Side-chain changes in a minibinder against the chromophore lyase CpcS/CpeS

The binder covers a surface made mostly of beta strands on the chromophore lyase CpcS/CpeS from Cyanobacteriota. Aromatic and other nonpolar side chains lie there among serines and threonines, with charged residues on the strands and nearby loops. The 92-residue minibinder meets this surface with its first and third helices.

Target sequence: MSEPTFPPADPAAFLALCSGEWMSLRSGFELSSSGDDDWHSSERGTVMVRSAPAEPGELGRLSVEAPGGLTTSLVFEQGGALSIQHGSDLQTGLWRFWPDGSFELILQQTDGLEVQERIWFTRPNLRLRSTTAVDSSGQPVQGSFSTDIRKVSKPAA

Starting binder: SDEEQFLKEVSGIIVHRYLRVAFKQAMKAGGSGEKFKAAPFDDFMKENLDKLKKEGVLKGDFTEDQYKEVKKLAEEQLKKLMEIFIAKILAN

Here is the predicted structure of the unmutated complex.
Amino acid sequence: MSEPTFPPADPAAFLALCSGEWMSLRSGFELSSSGDDDWHSSERGTVMVRSAPAEPGELGRLSVEAPGGLTTSLVFEQGGALSIQHGSDLQTGLWRFWPDGSFELILQQTDGLEVQERIWFTRPNLRLRSTTAVDSSGQPVQGSFSTDIRKVSKPAA
Amino acid sequence: SDEEQFLKEVSGIIVHRYLRVAFKQAMKAGGSGEKFKAAPFDDFMKENLDKLKKEGVLKGDFTEDQYKEVKKLAEEQLKKLMEIFIAKILAN
């Protein structure tokens, strides 16, 4: 695969770059506890991210498949709306692409928390994600940090 | 190569573990701009290579060339990532 333009110049190019097979690392923590470790941190797993053709009015679509089979589907609308389907559950939110090349998701949880996720690539094969869950006063209460390292397969002969 | 991919993944794990400390510190500080406090990277890398051996990720000691390559990859990532990370955490 040739990557002549990096970083992605627009949000559609960003979503296209997300496609692939990734080794995903995630470390999560609660800010309200006075413990300073990441006792719930080290998840490591392979995820498959696939893009699907955009329909009119859409920026793009992604699906994310964890090992063992549950697929999360994401629909990004041109105007900034985001829909996420987990099995029968539908969650809505917002997306934004920033001038610094990062992609932001803003999701409202049913427990009153707002989840803010920022995603960016440092290389075509290395993606970082940070999440902050904030309460209604805007105070962060949970966080996570994720690193996705692309698994590069051999080209077909 | 498979070895090249493995060394990139090891460097990524080390960088991940270093940056998660910085991310947690920045969130606790609420964007106050305090400088990230961490152990010197060389010490952190040696400690975490030992942890990866205990976890079964590494099957033995790196050769000198493997160590140098992982260190090079990690330091290149950290330099760029610390600039971006600080900018994103400190932008209110």

All structures and outcomes here come from computer prediction, and none was measured in an experiment. Each variant is made from the template, meaning the best design so far, which at first is the starting binder.

What does H16N do? The binder's His16, on helix 1, rests against the target's Leu25, Arg26, Phe145, Ser146 and Thr147, and hydrogen bonds to Ser27 and Thr147.

Prediction: The variant scores far below the template and cannot be placed reliably on the target. Asparagine can also hydrogen bond, but it probably lacks the reach and ring surface to span these strands.

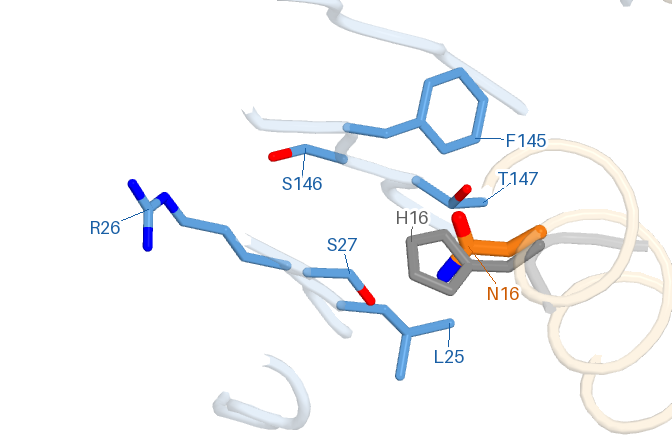
H16N with target Leu25, Ser27, Phe145 and Thr147, showing the old side chain in gray, the new one in orange and target residues in blue. In every panel, a dashed line is a polar contact in that particular model; only those that persist from model to model count as bonds in the text.

How does K88R fare? Lys88, on the binder's helix 3, forms a salt bridge with the target's Asp100.

Prediction: It scores below the template. Arg88 keeps the positive charge but hydrogen bonds to the backbone of Asp100, and giving up the salt bridge may be the cost.

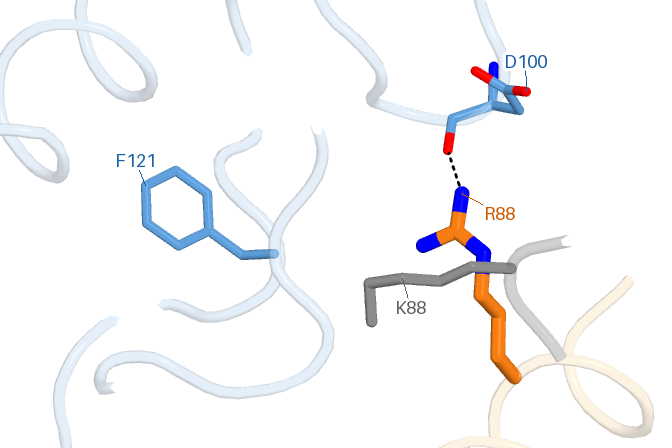
K88R beside target Asp100 and Phe121.

What follows from R20H? The binder's Arg20, on helix 1, hydrogen bonds to the target's Ser27 and lies against Phe145.

Prediction: This change scores far below the template, leaving the binding position uncertain. Histidine is shorter and mostly uncharged, so it may be unable to serve both partners.

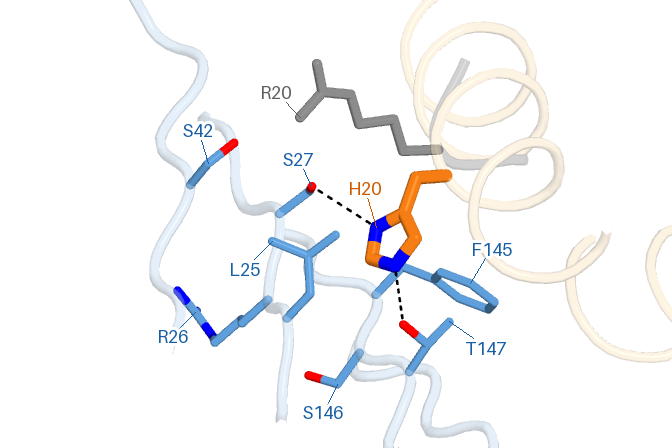
R20H near target Ser27, Ser42 and Phe145.

Where does K24V rank? Lys24, on the binder's helix 1, touches the target's Phe29 and hydrogen bonds to the backbone of loop residue Asp36.

Prediction: Valine scores far below lysine, and no dependable complex emerges. Its short side chain cannot donate a hydrogen bond, and its branching suits a helix poorly; either could contribute.

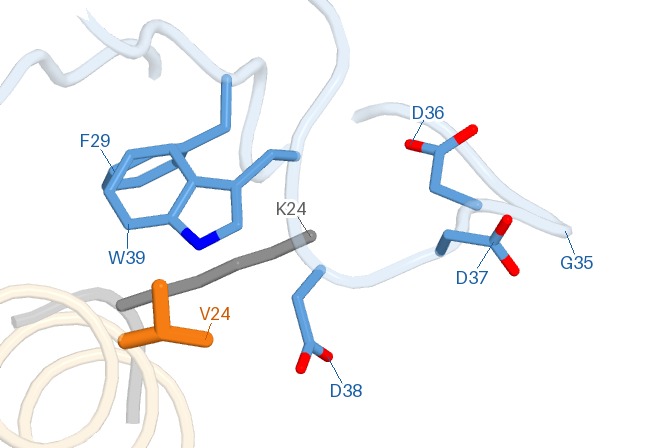
K24V with target Phe29 and residues Gly35 to Trp39.

What is the effect of I13M? The binder's Ile13, on helix 1, sits against the target's nonpolar Met23 and Leu25.

Prediction: The variant scores about level with the template, which keeps Ile13. Met13 touches the same residues, suggesting that a flexible nonpolar chain can do the same job.

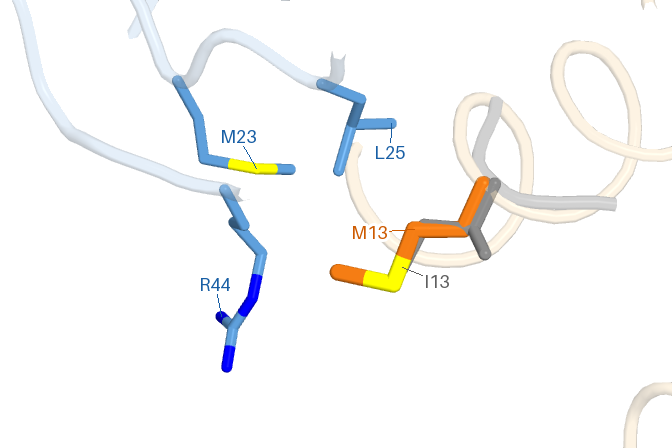
I13M beside target Met23, Leu25 and Arg44.

How does K24L compare? It replaces the binder lysine that touches the target's Phe29 and bonds to the Asp36 backbone.

Prediction: It scores far below the template, without a trustworthy placement. Leucine suits helices well, so the loss it shares with valine more likely reflects removal of lysine's long reach and charged tip.

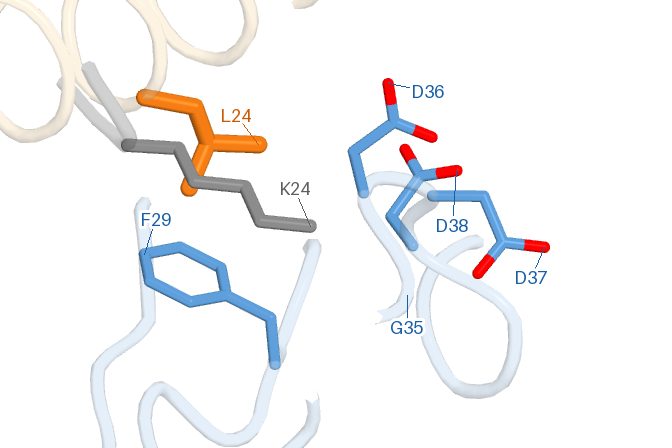
K24L near target Phe29, Asp36 and Asp38.

What happens with K28F? The binder's Lys28, on helix 1, only grazes the target's loop residues Leu31 and Gly35.

Prediction: Phenylalanine here scores far below the template, and the binding position becomes uncertain. The faint original contacts do not explain so large a drop.

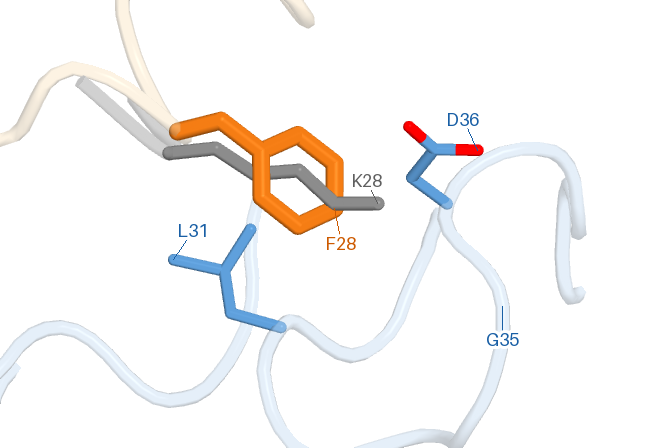
K28F with target Leu31, Gly35 and Asp36.

What does E9R do? Glu9, early in the binder's helix 1, leans on the target's Met23.

Prediction: The charge reversal scores far below the template and yields no reliable complex. The target's Arg44, Arg150 and Lys151 are in this region and may repel an added positive charge.

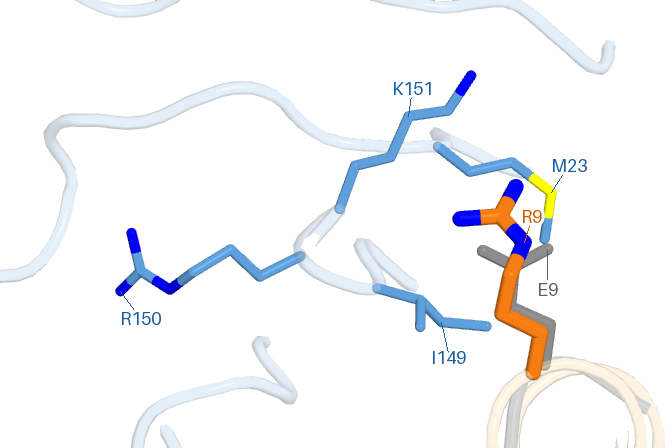
E9R near target Met23, Ile149, Arg150 and Lys151.

How does I13Y fare? The binder's Ile13 contacts the target's Met23 and Leu25, both strand residues.

Prediction: Tyrosine scores far below isoleucine, with no convincing placement. Since methionine is tolerated, the likely trouble is the rigid, bulky ring or its polar hydroxyl.

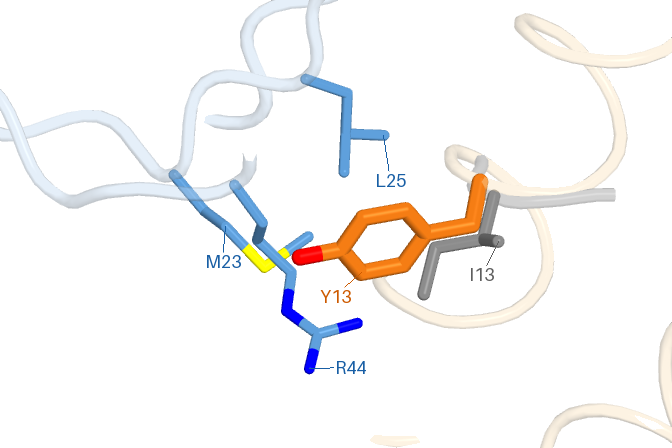
I13Y beside target Met23, Leu25 and Arg44.

Where does G30K rank? Gly30, late in the binder's helix 1, has no lasting contact with the target.

Prediction: The variant scores far above the template and takes its place. Lys30 has no lasting target contact either, but the binder shifts. Its Gln5 now rests on the target's Val152, and its Lys8 on Asn125 and Leu126. Meanwhile, binder Ile13, His16 and Arg20 stop packing against target Leu25, Thr147 and Phe145, respectively. Replacing a flexible glycine may steady or reshape the end of the helix, though the contacts do not establish the cause.

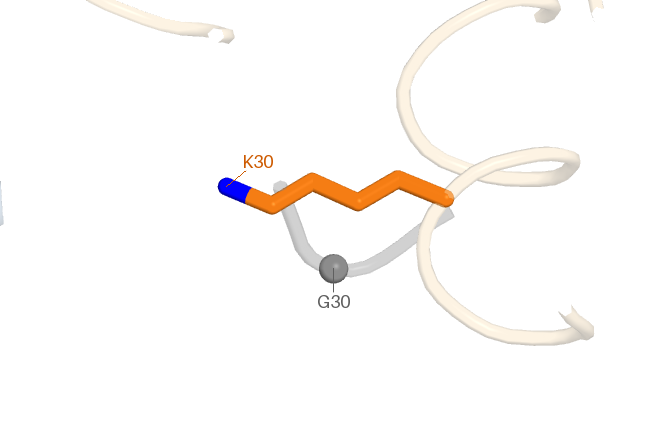
G30K, with no target residue close enough to be drawn.

What follows from E69D? In the template, which now carries G30K, Glu69 on helix 3 forms a salt bridge with the target's Arg123.

Prediction: The two designs score about the same, and Glu69 stays. The shorter Asp69 has no steady partner on the target, which suggests that this salt bridge contributes little.

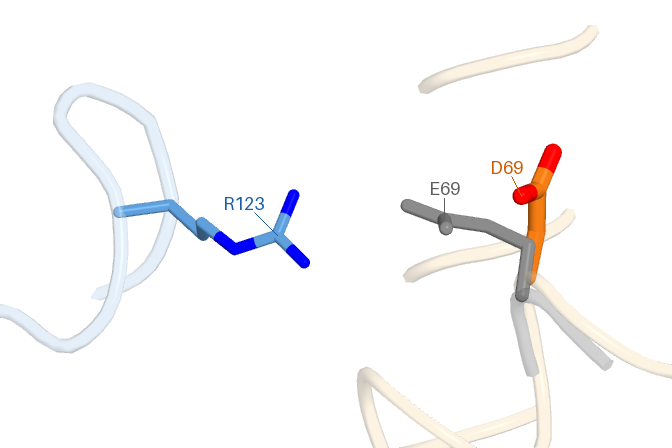
E69D with target Arg123.

What is the effect of H16W? In this template the binder's His16 touches the target's Leu25, Arg26, Phe145 and Ser146, and still hydrogen bonds to Ser27 and Thr147.

Prediction: It scores far below the template. Trp16 lies against the target's Leu25 and Ser42 and bonds to the Arg26 backbone, losing the links to Ser27 and Thr147. The binder's Gln5 and Lys8 also lose contacts. With both a smaller and a larger replacement faring poorly, the site appears to suit histidine's particular size and bonding geometry.

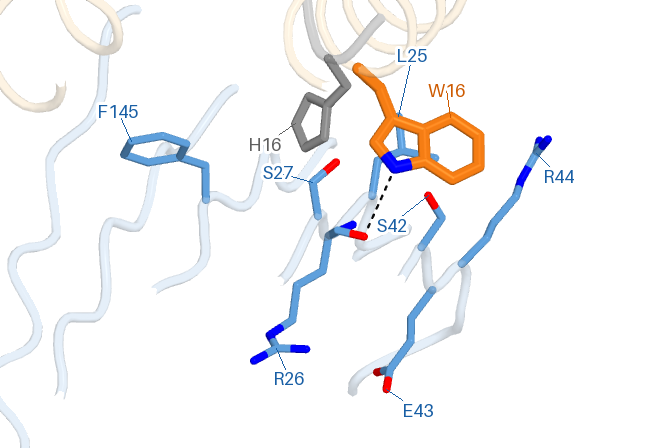
H16W among target Leu25, Arg26, Ser27, Ser42 and Phe145.

How does K8N compare? The binder's Lys8, on helix 1, lies along the target's Asn125, Leu126 and Ile149.

Prediction: The variant scores on a par with the template and is not carried forward. Asn8 still touches Leu126 and Ile149. Binder Glu4 gains a hydrogen bond to target Asn125, and binder Ile89 meets target Pro140, while binder Gln5 and Arg20 lose their packing against target Val152 and Phe29, respectively. These gains and losses may cancel.

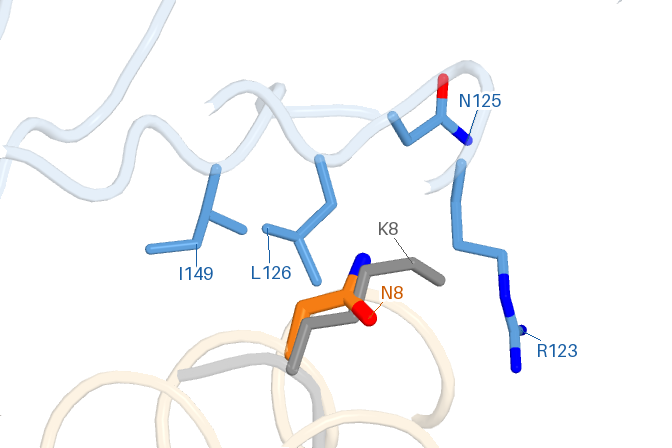
K8N near target Asn125, Leu126 and Ile149.

What happens with F23T? The binder's Phe23, on helix 1, presses against the target's Phe29 and Leu31.

Prediction: Threonine scores above phenylalanine, so the template becomes G30K+F23T. Thr23 touches only Phe29. Binder Met27 takes up contact with target Leu31, binder Arg20 meets target His40, and binder Lys30 hydrogen bonds to target Gln139, although binder Phe85 leaves target Ser130. The smaller side chain may let helix 1 settle against the surrounding loops.

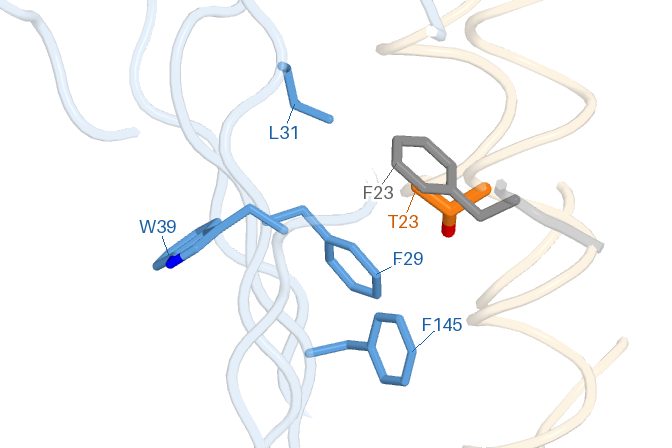
F23T with target Phe29, Leu31, Trp39 and Phe145.

What does F85I do? Phe85, on the binder's helix 3, covers the target's Phe29, Gly143, Ser144 and Phe145.

Prediction: This variant scores below the template. Ile85 reaches only Phe145. Binder Lys80 gains contact with target Leu128 but loses its salt bridge to Asp100, and binder Lys30 and Ile84 part from target Gln139 and Arg118, respectively. Isoleucine is nonpolar but probably too short to fill the space over the target's glycine as a ring does.

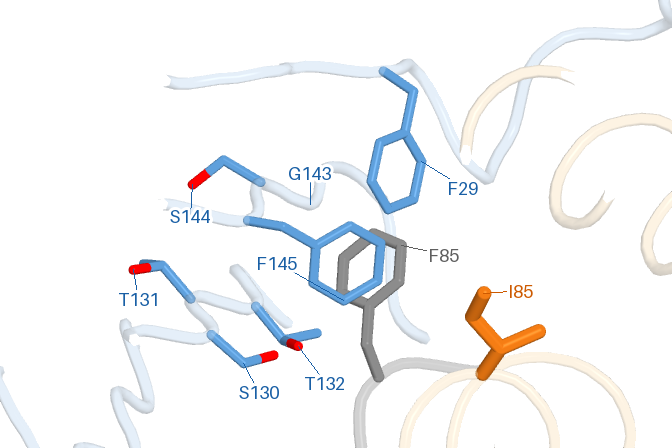
F85I beside target Phe29, Gly143, Ser144 and Phe145.

How does F85S fare? It replaces the same binder ring, which spans the target's Phe29 and Gly143 to Phe145.

Prediction: Serine scores far below the template. Ser85 merely brushes the target's Trp120 and Ser130. Binder Lys30 loses its hydrogen bond to target Gln139, binder Glu76 its packing against Thr122, and binder Lys80 its salt bridge to Asp100. The order of phenylalanine, isoleucine and serine suggests that nonpolar bulk matters here.

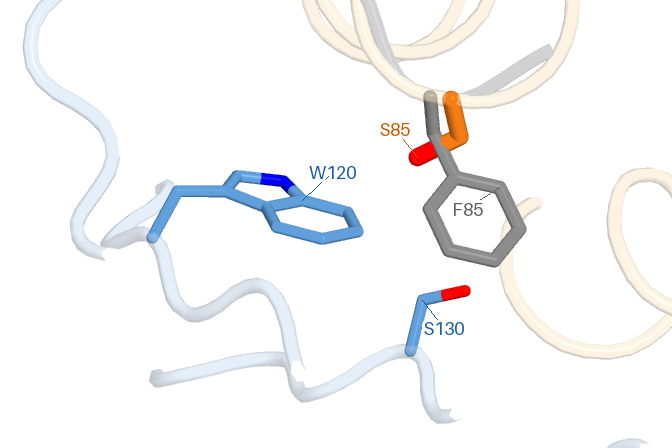
F85S near target Trp120 and Ser130.

The best design of the series is G30K+F23T, which scores far above the starting binder and has a confidently predicted interface.

Its sequence: SDEEQFLKEVSGIIVHRYLRVATKQAMKAKGSGEKFKAAPFDDFMKENLDKLKKEGVLKGDFTEDQYKEVKKLAEEQLKKLMEIFIAKILAN

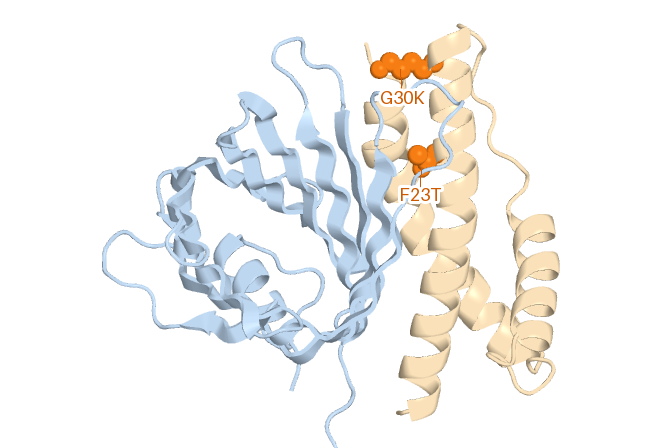
The whole final complex, with the target in pale blue, the binder in pale orange and the side chains changed by G30K+F23T as orange spheres.

Against this target, the predictions favor a binder anchored on the strands by His16 and Phe85. Position 16 suits a compact ring that hydrogen bonds to the target's Ser27 and Thr147, and position 85 a large nonpolar ring over its Phe29, Gly143 and Phe145. Along helix 1, they prefer threonine to phenylalanine at 23 and lysine to glycine at 30, both possibly for how the binder seats itself.

They also favor keeping the binder's Glu9, Arg20, Lys24, Lys28 and Lys88, although these are varied only in the starting design. In the best design, Glu9 and Lys24 form salt bridges with the target's Arg44 and Asp38, while Arg20 and Lys88 hydrogen bond to its His40 and Gln116. There is some freedom at binder positions 8, 13 and 69, where asparagine, methionine and aspartate, respectively, make little difference.

The changes predicted to cost most are a reversed charge at 9, tyrosine at 13, asparagine or tryptophan at 16, histidine at 20, nonpolar replacements for the lysines at 24 and 28, and a small polar side chain at 85.